The starting design was a minibinder of 63 residues that lay against bacterial translation initiation factor IF-3, strand beside strand and helix against helix.

Target sequence: MEKRYRVNWQIRAKDVRVIDPDGKQIGIMPLREALRKAEEYGLDLVEVAPNADPPVCRIMDYGKFKYIQSKKAQEAKRKQHAATQIKEIKLRPSTDEHDLQIKLRKIKEFLGDGHKTKVRIIFRGRELAHKEVGEGLMQRILQEVSGIGKPDYQPKFEGRQIVVMLSPLSSKG

Starting sequence: PRVVVYVFITKDENGELYLNIYIVHYDDDDDDGDEDYATVYTLPFDPGDTDDVILIIILLLLQ

Here is the predicted structure of the unmutated complex.
Amino acid sequence: MEKRYRVNWQIRAKDVRVIDPDGKQIGIMPLREALRKAEEYGLDLVEVAPNADPPVCRIMDYGKFKYIQSKKAQEAKRKQHAATQIKEIKLRPSTDEHDLQIKLRKIKEFLGDGHKTKVRIIFRGRELAHKEVGEGLMQRILQEVSGIGKPDYQPKFEGRQIVVMLSPLSSKG
Amino acid sequence: PRVVVYVFITKDENGELYLNIYIVHYDDDDDDGDEDYATVYTLPFDPGDTDDVILIIILLLLQ
């Protein structure tokens, strides 16, 4: 997504807050005066915050600014593309049958779409005295999804939770 | 449906930094406030370039 800025004669405000090329605020002045100052620097007047009152303008080389913004956008897109994505579903040992079916449907959906899915069963209070309840729930989840996903490792108890990472059996490649 | 975004930095055993973006989805039909699911994005983080974080979050939310 590329943001467009009003530059020089495109700016329509009567008064603007001006920032010099070094980032120092010069002050509020009429647009004509701001344009003259930008010309004195041999640079452009760029309306960087049009919704401010008064709008904020910065004196800069707009061509260089556009180039830098384009490079930043390309870098951000590359990082987005390289990001590792995981779906996460949380349950309690006390999760009732209705809620469990909702969660199972989501887990199956994510695995069917080719996403790694982390399942966490979070223990609170007295639930920690009955770890077998959560362990049973986890084993049931693994049975329910066995046709479309597999655990990357045996579910393990970590602090106050049981955690497993599920990988899809078929990649949508 | 409500979405809440959590952002935090982690460090691995080699000292490499990672940006973690948790996008938590809540069912707006349920007043209990329980999260429905989360989508977690993890990517390398450069501490000298924090301006990218907001843009990356926007791009992830738009896809």

All structures and binding effects described here were computed, and none was measured. Residues belong to the binder unless marked as the target's.

The binder's third strand paired with the target through backbone hydrogen bonds from A38, V40 and T42 to target E88, I86 and T84. Nearby, Y37 rested against target K106 and F110, while E35 and D36 formed salt bridges with target K90 and K106. The binder's helix laid L55, I56, L59 and L60 along the target surface from A73 to Q80.

The first step, D30L, gave a variant predicted to bind more strongly than the starting design. The loop aspartate had made no lasting contact, whereas leucine settled against target D99, I102 and K103, and neighboring D31 reached target H98 and D99. A nonpolar side chain probably suited the isoleucine and the hydrocarbon stem of the lysine. This variant became the incumbent, the design on which further replacements were made.

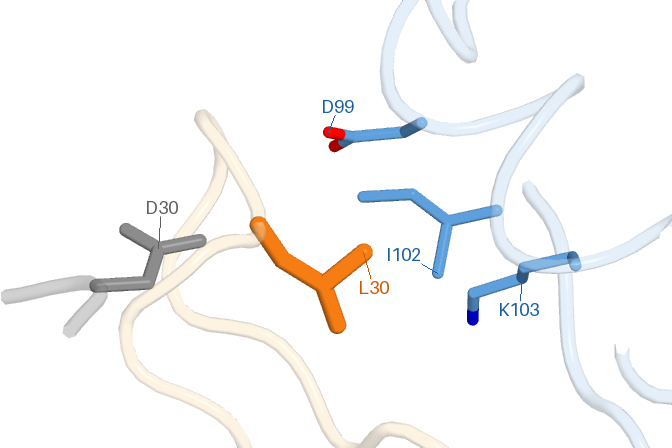
D30L beside target D99, I102 and K103, with the old binder overlaid on the new pose, the old side chain gray, the new one orange and target residues blue. Dashes in these pictures mark polar contacts in a single prediction; some don't hold up in repeat predictions, and the text doesn't count them.

Y41F and L59I together seemed to diminish predicted affinity. On the strand, phenylalanine kept target Q85 but lost A83. In the helix, isoleucine gave up the leucine's contacts with target A76, K77 and Q80, and the binder shifted. This step alone could not apportion the loss.

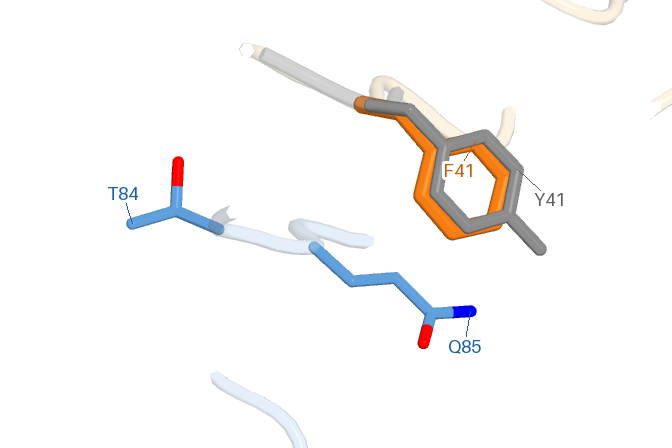
Y41F beside target T84 and Q85, with the old binder overlaid on the new pose.

The form carrying L30F and L59A was modelled to grip less tightly than the incumbent. Phenylalanine no longer touched target I102, and the short alanine reached target Q80 but not A76 or K77. Either loss of packing could have contributed.

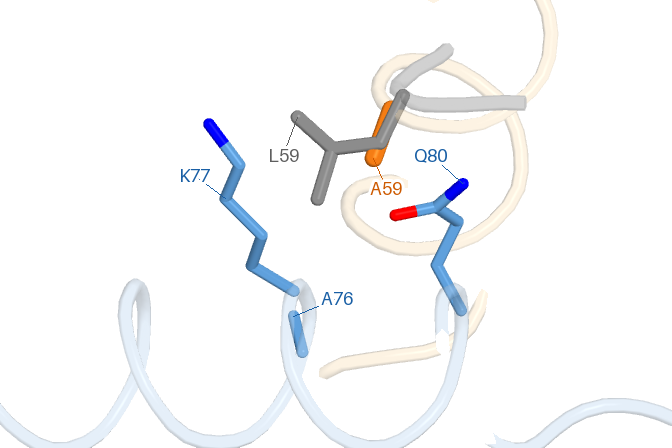
L59A beside target A76, K77 and Q80.

The Y37W variant was expected to show weaker binding. Tryptophan retained target K106 and F110 and added K87, but farther along the strand Y41 lost target A83 and L43 lost target K79. The larger ring may have unsettled the strand's far end.

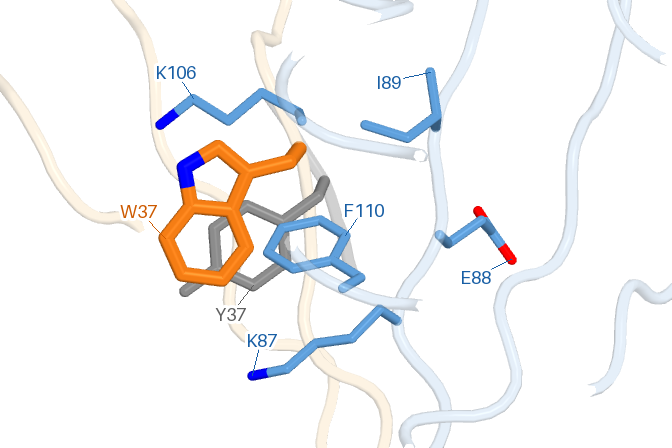
Y37W among target K87, E88, I89, K106 and F110.

Y41L appeared to lower computed affinity. Leucine touched target Q85 but, unlike tyrosine, missed A83, while L43 and D52 ceased to lean on target K79. A smaller aliphatic group apparently supported this region less well.

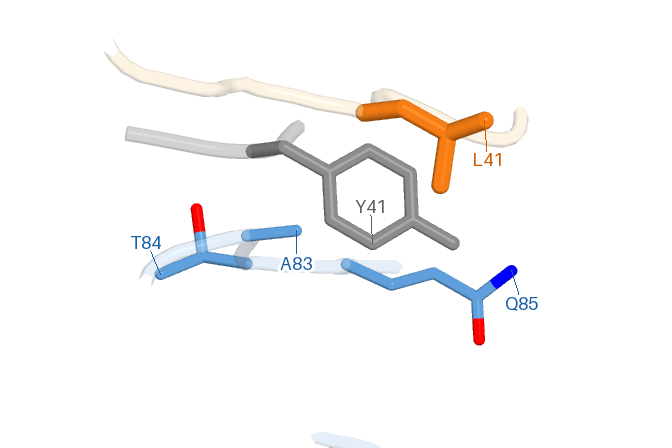
Y41L beside target A83, T84 and Q85.

With D34W, the binder was predicted to hold the target less firmly. The loop aspartate had formed a salt bridge with target K90, and tryptophan found no steady partner, so a charge pair was seemingly surrendered for unused bulk.

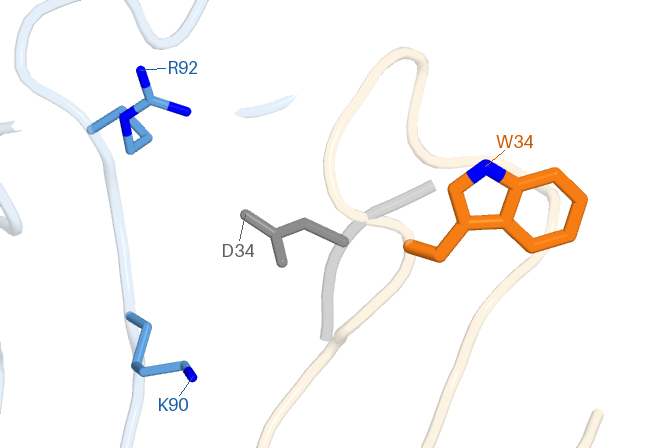
D34W near target K90 and R92.

Weaker binding was also expected of A38L. Leucine preserved the backbone hydrogen bond to target E88 and added packing there, but Y41 and L43 parted from target A83 and K79. As with Y37W, a local gain may have cost a better fit elsewhere.

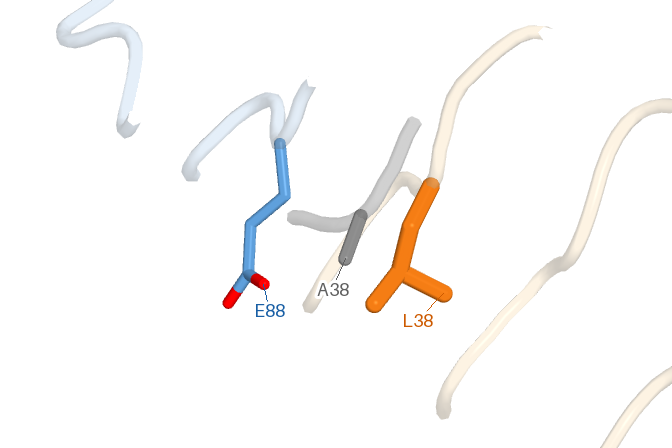
A38L beside target E88.

Y41F, now made alone, seemed to reduce predicted affinity. The ring again kept target Q85 and lost A83, and the binder's helix lost some packing against target A76 and K79. Since only a hydroxyl had been removed, and leucine also lacked it, that group probably helped seat Y41.

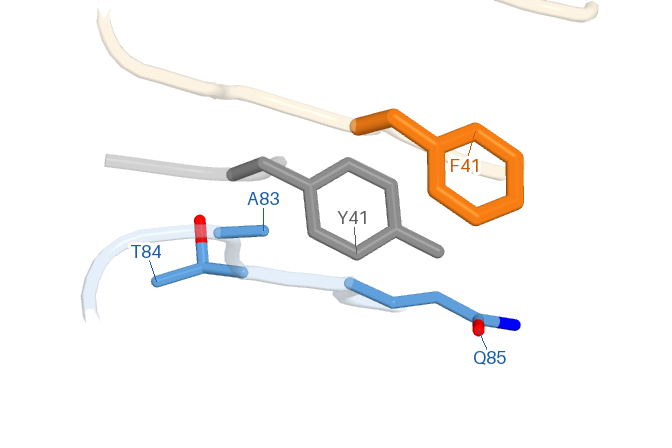
Y41F beside target A83, T84 and Q85.

The form combining E35F and Y37M was modelled to grip far less tightly. Phenylalanine lay against target E88 and K90 but lacked the glutamate's salt bridge to target K90 and its backbone hydrogen bond with target K103. Methionine kept target F110 and lost K106. Charge pairing and aromatic packing had changed together, so their effects could not be separated.

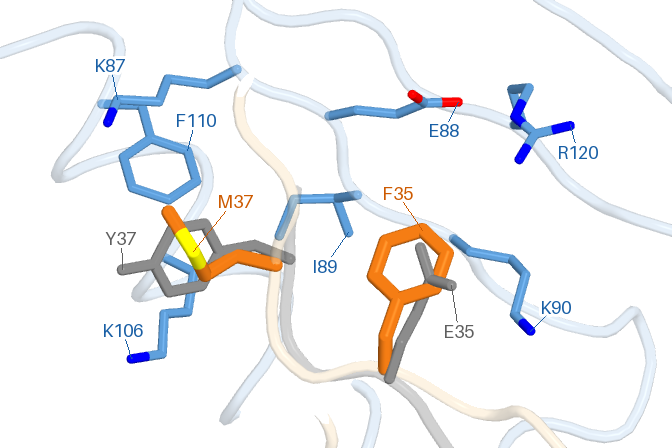
E35F and Y37M among target residues including E88, K90, K106 and F110.

The D34E variant was predicted to bind more weakly than the incumbent. Although the charge was conserved, glutamate lost the salt bridge to target K90 and sat near the like charge of target D99, and the pose moved. Side-chain length apparently mattered here as well as charge.

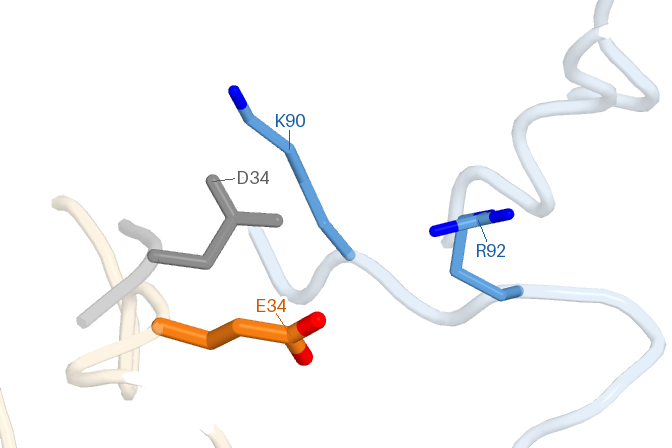
D34E near target K90 and R92.

A38Q appeared to diminish computed affinity sharply. The backbone bond to target E88 survived, and scattered contact changes elsewhere did not explain so large a loss. Taken with A38L, the result suggested a preference for a small residue.

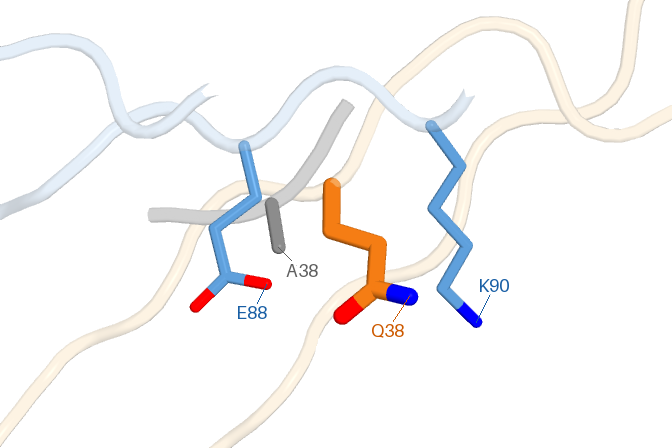
A38Q near target E88 and K90.

With R2Y and Y22K, the binder was predicted to grip more tightly. Position 2 made no steady target contact before or after. On the second strand, Y22 had rested against target E88, and lysine now formed a salt bridge with it despite the nearby positive charge of target R120. That pairing was a plausible contributor, though neither replacement was tested alone. Both passed into the new incumbent.

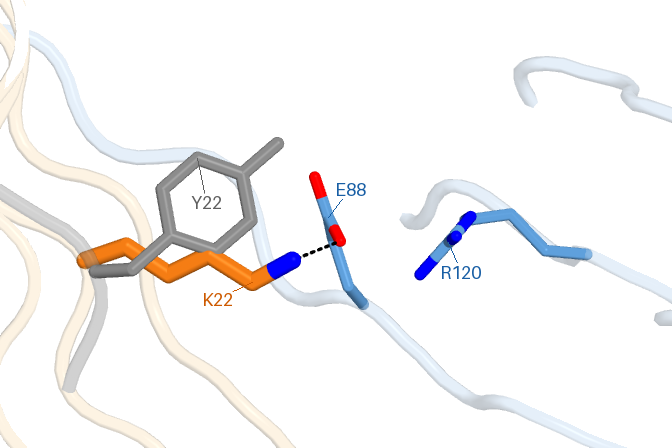
Y22K near target E88 and R120.

The D36L variant was expected to show stronger binding than this incumbent. Aspartate had made a salt bridge with target K106 and a backbone hydrogen bond with target K103. Leucine instead lay against target K106, while L30 regained a contact with target K103 lost in the previous step and D29 bonded to target H98. Covering the lysine's stem and reseating the loop may have outweighed an exposed charge pair. The replacement was carried forward.

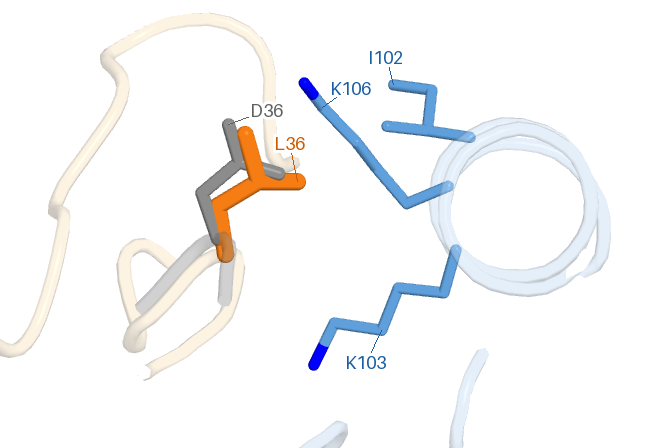
D36L near target I102, K103 and K106.

T42V seemed to lower predicted affinity. Valine exchanged a hydroxyl for a methyl group but kept the backbone hydrogen bond to target T84, so the contacts offered no explanation.

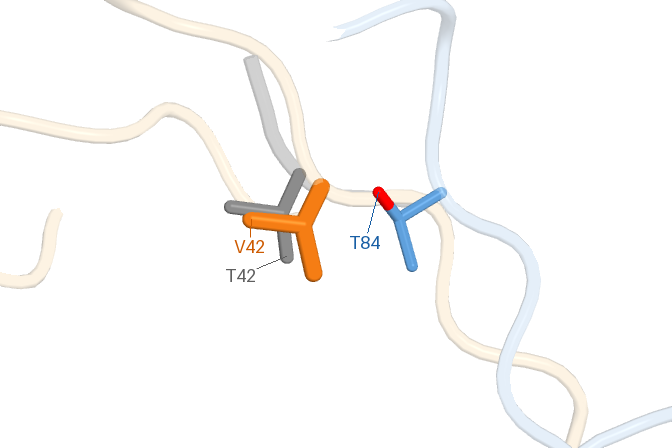
T42V beside target T84, with the old binder overlaid on the new pose.

The L43F form was modelled to hold less tightly. Leucine had spanned target K79 and A83, whereas phenylalanine touched only the latter, and L59 lost its packing against target Q80. The rigid ring probably fitted poorly near the end of the target's helix.

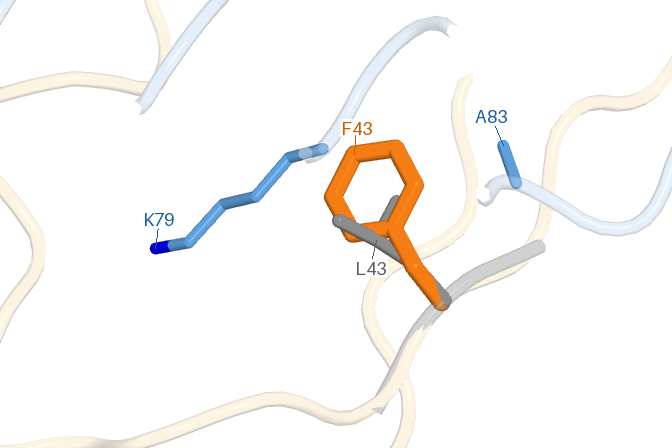
L43F beside target K79 and A83.

Weaker binding was predicted for D52Q. The helix aspartate had both leaned on target K79 and formed a salt bridge with it, while neutral glutamine made no lasting contact. L43 and D49 lost that lysine too, suggesting that the charge on D52 helped hold it in place for its neighbors.

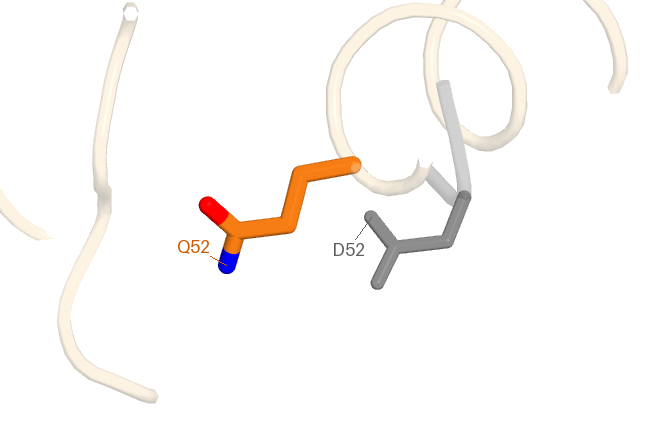
D52Q with the old binder overlaid on the new pose and no target residue close enough to draw.

D31A and L36D together appeared to reduce computed affinity greatly. Alanine kept the backbone hydrogen bond with target D99 but lost packing against target D96 and H98. Position 36 returned from packing to a salt bridge with target K106, while D29 lost target H98 and D34 lost target K90. Undoing D36L probably explained part of the decline, leaving the share of D31A uncertain.

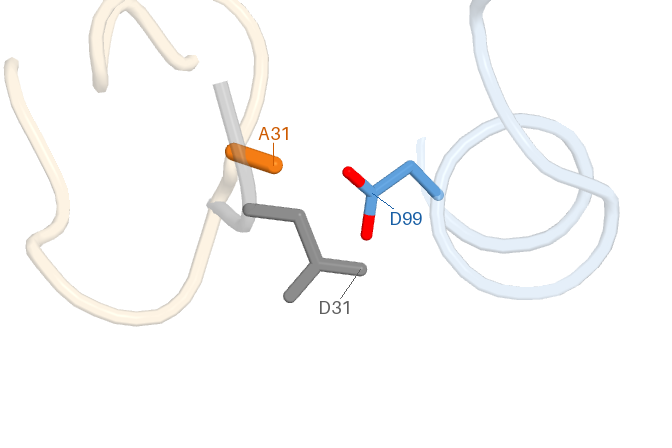
D31A beside target D99, with the old binder overlaid on the new pose.

The T39S form was predicted to grip about as tightly as the incumbent. Serine kept the hydrogen bond to target K87 but lost the threonine's packing against target Q85 and K87, and Y41 slipped from target A83. The methyl group seemed to matter little, and the incumbent stayed unchanged.

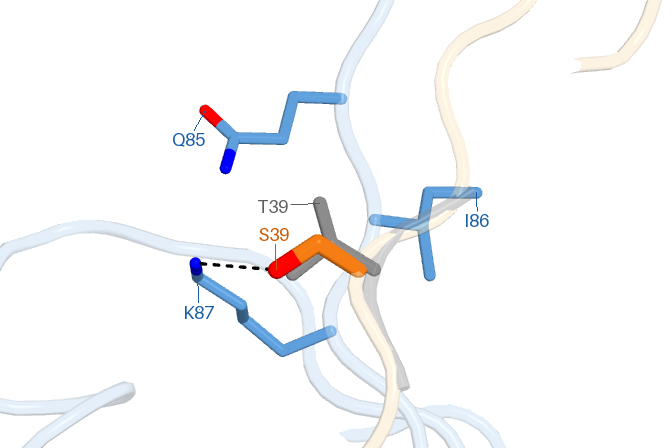
T39S beside target Q85, I86 and K87.

The best design overall carried R2Y, Y22K, D30L and D36L. It was predicted to bind far better than the start, and its interface was modelled with confidence.

Final sequence: PYVVVYVFITKDENGELYLNIKIVHYDDDLDDGDELYATVYTLPFDPGDTDDVILIIILLLLQ

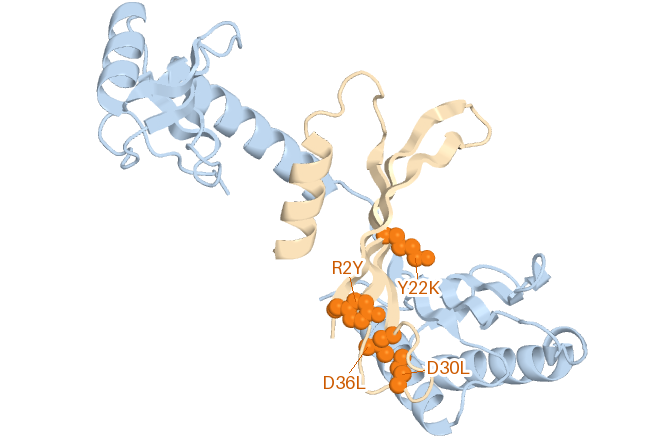
The final complex, with the target pale blue, the binder pale orange and side chains that differ from the start as orange spheres.

For this target, the predictions favored a strand paired with target T84, I86 and E88, carrying a small alanine at 38, threonine or serine at 39, tyrosines at 37 and 41, threonine at 42 and leucine at 43. They favored leucines at 30 and 36 against the target helix bearing I102, K103 and K106. Leucine at 59 also appeared useful against target A76 to Q80, although it was only changed alongside other residues.

Preferred charges were specific to each site: aspartates at 34 and 52 for target K90 and K79 and, on the weaker evidence of paired replacements, glutamate at 35 for target K90 and lysine at 22 for target E88. The predictions argued against enlarging 37, 38 or 43, removing the hydroxyl at 41 or 42, lengthening the acid at 34, and giving up the charge at 34 or 52.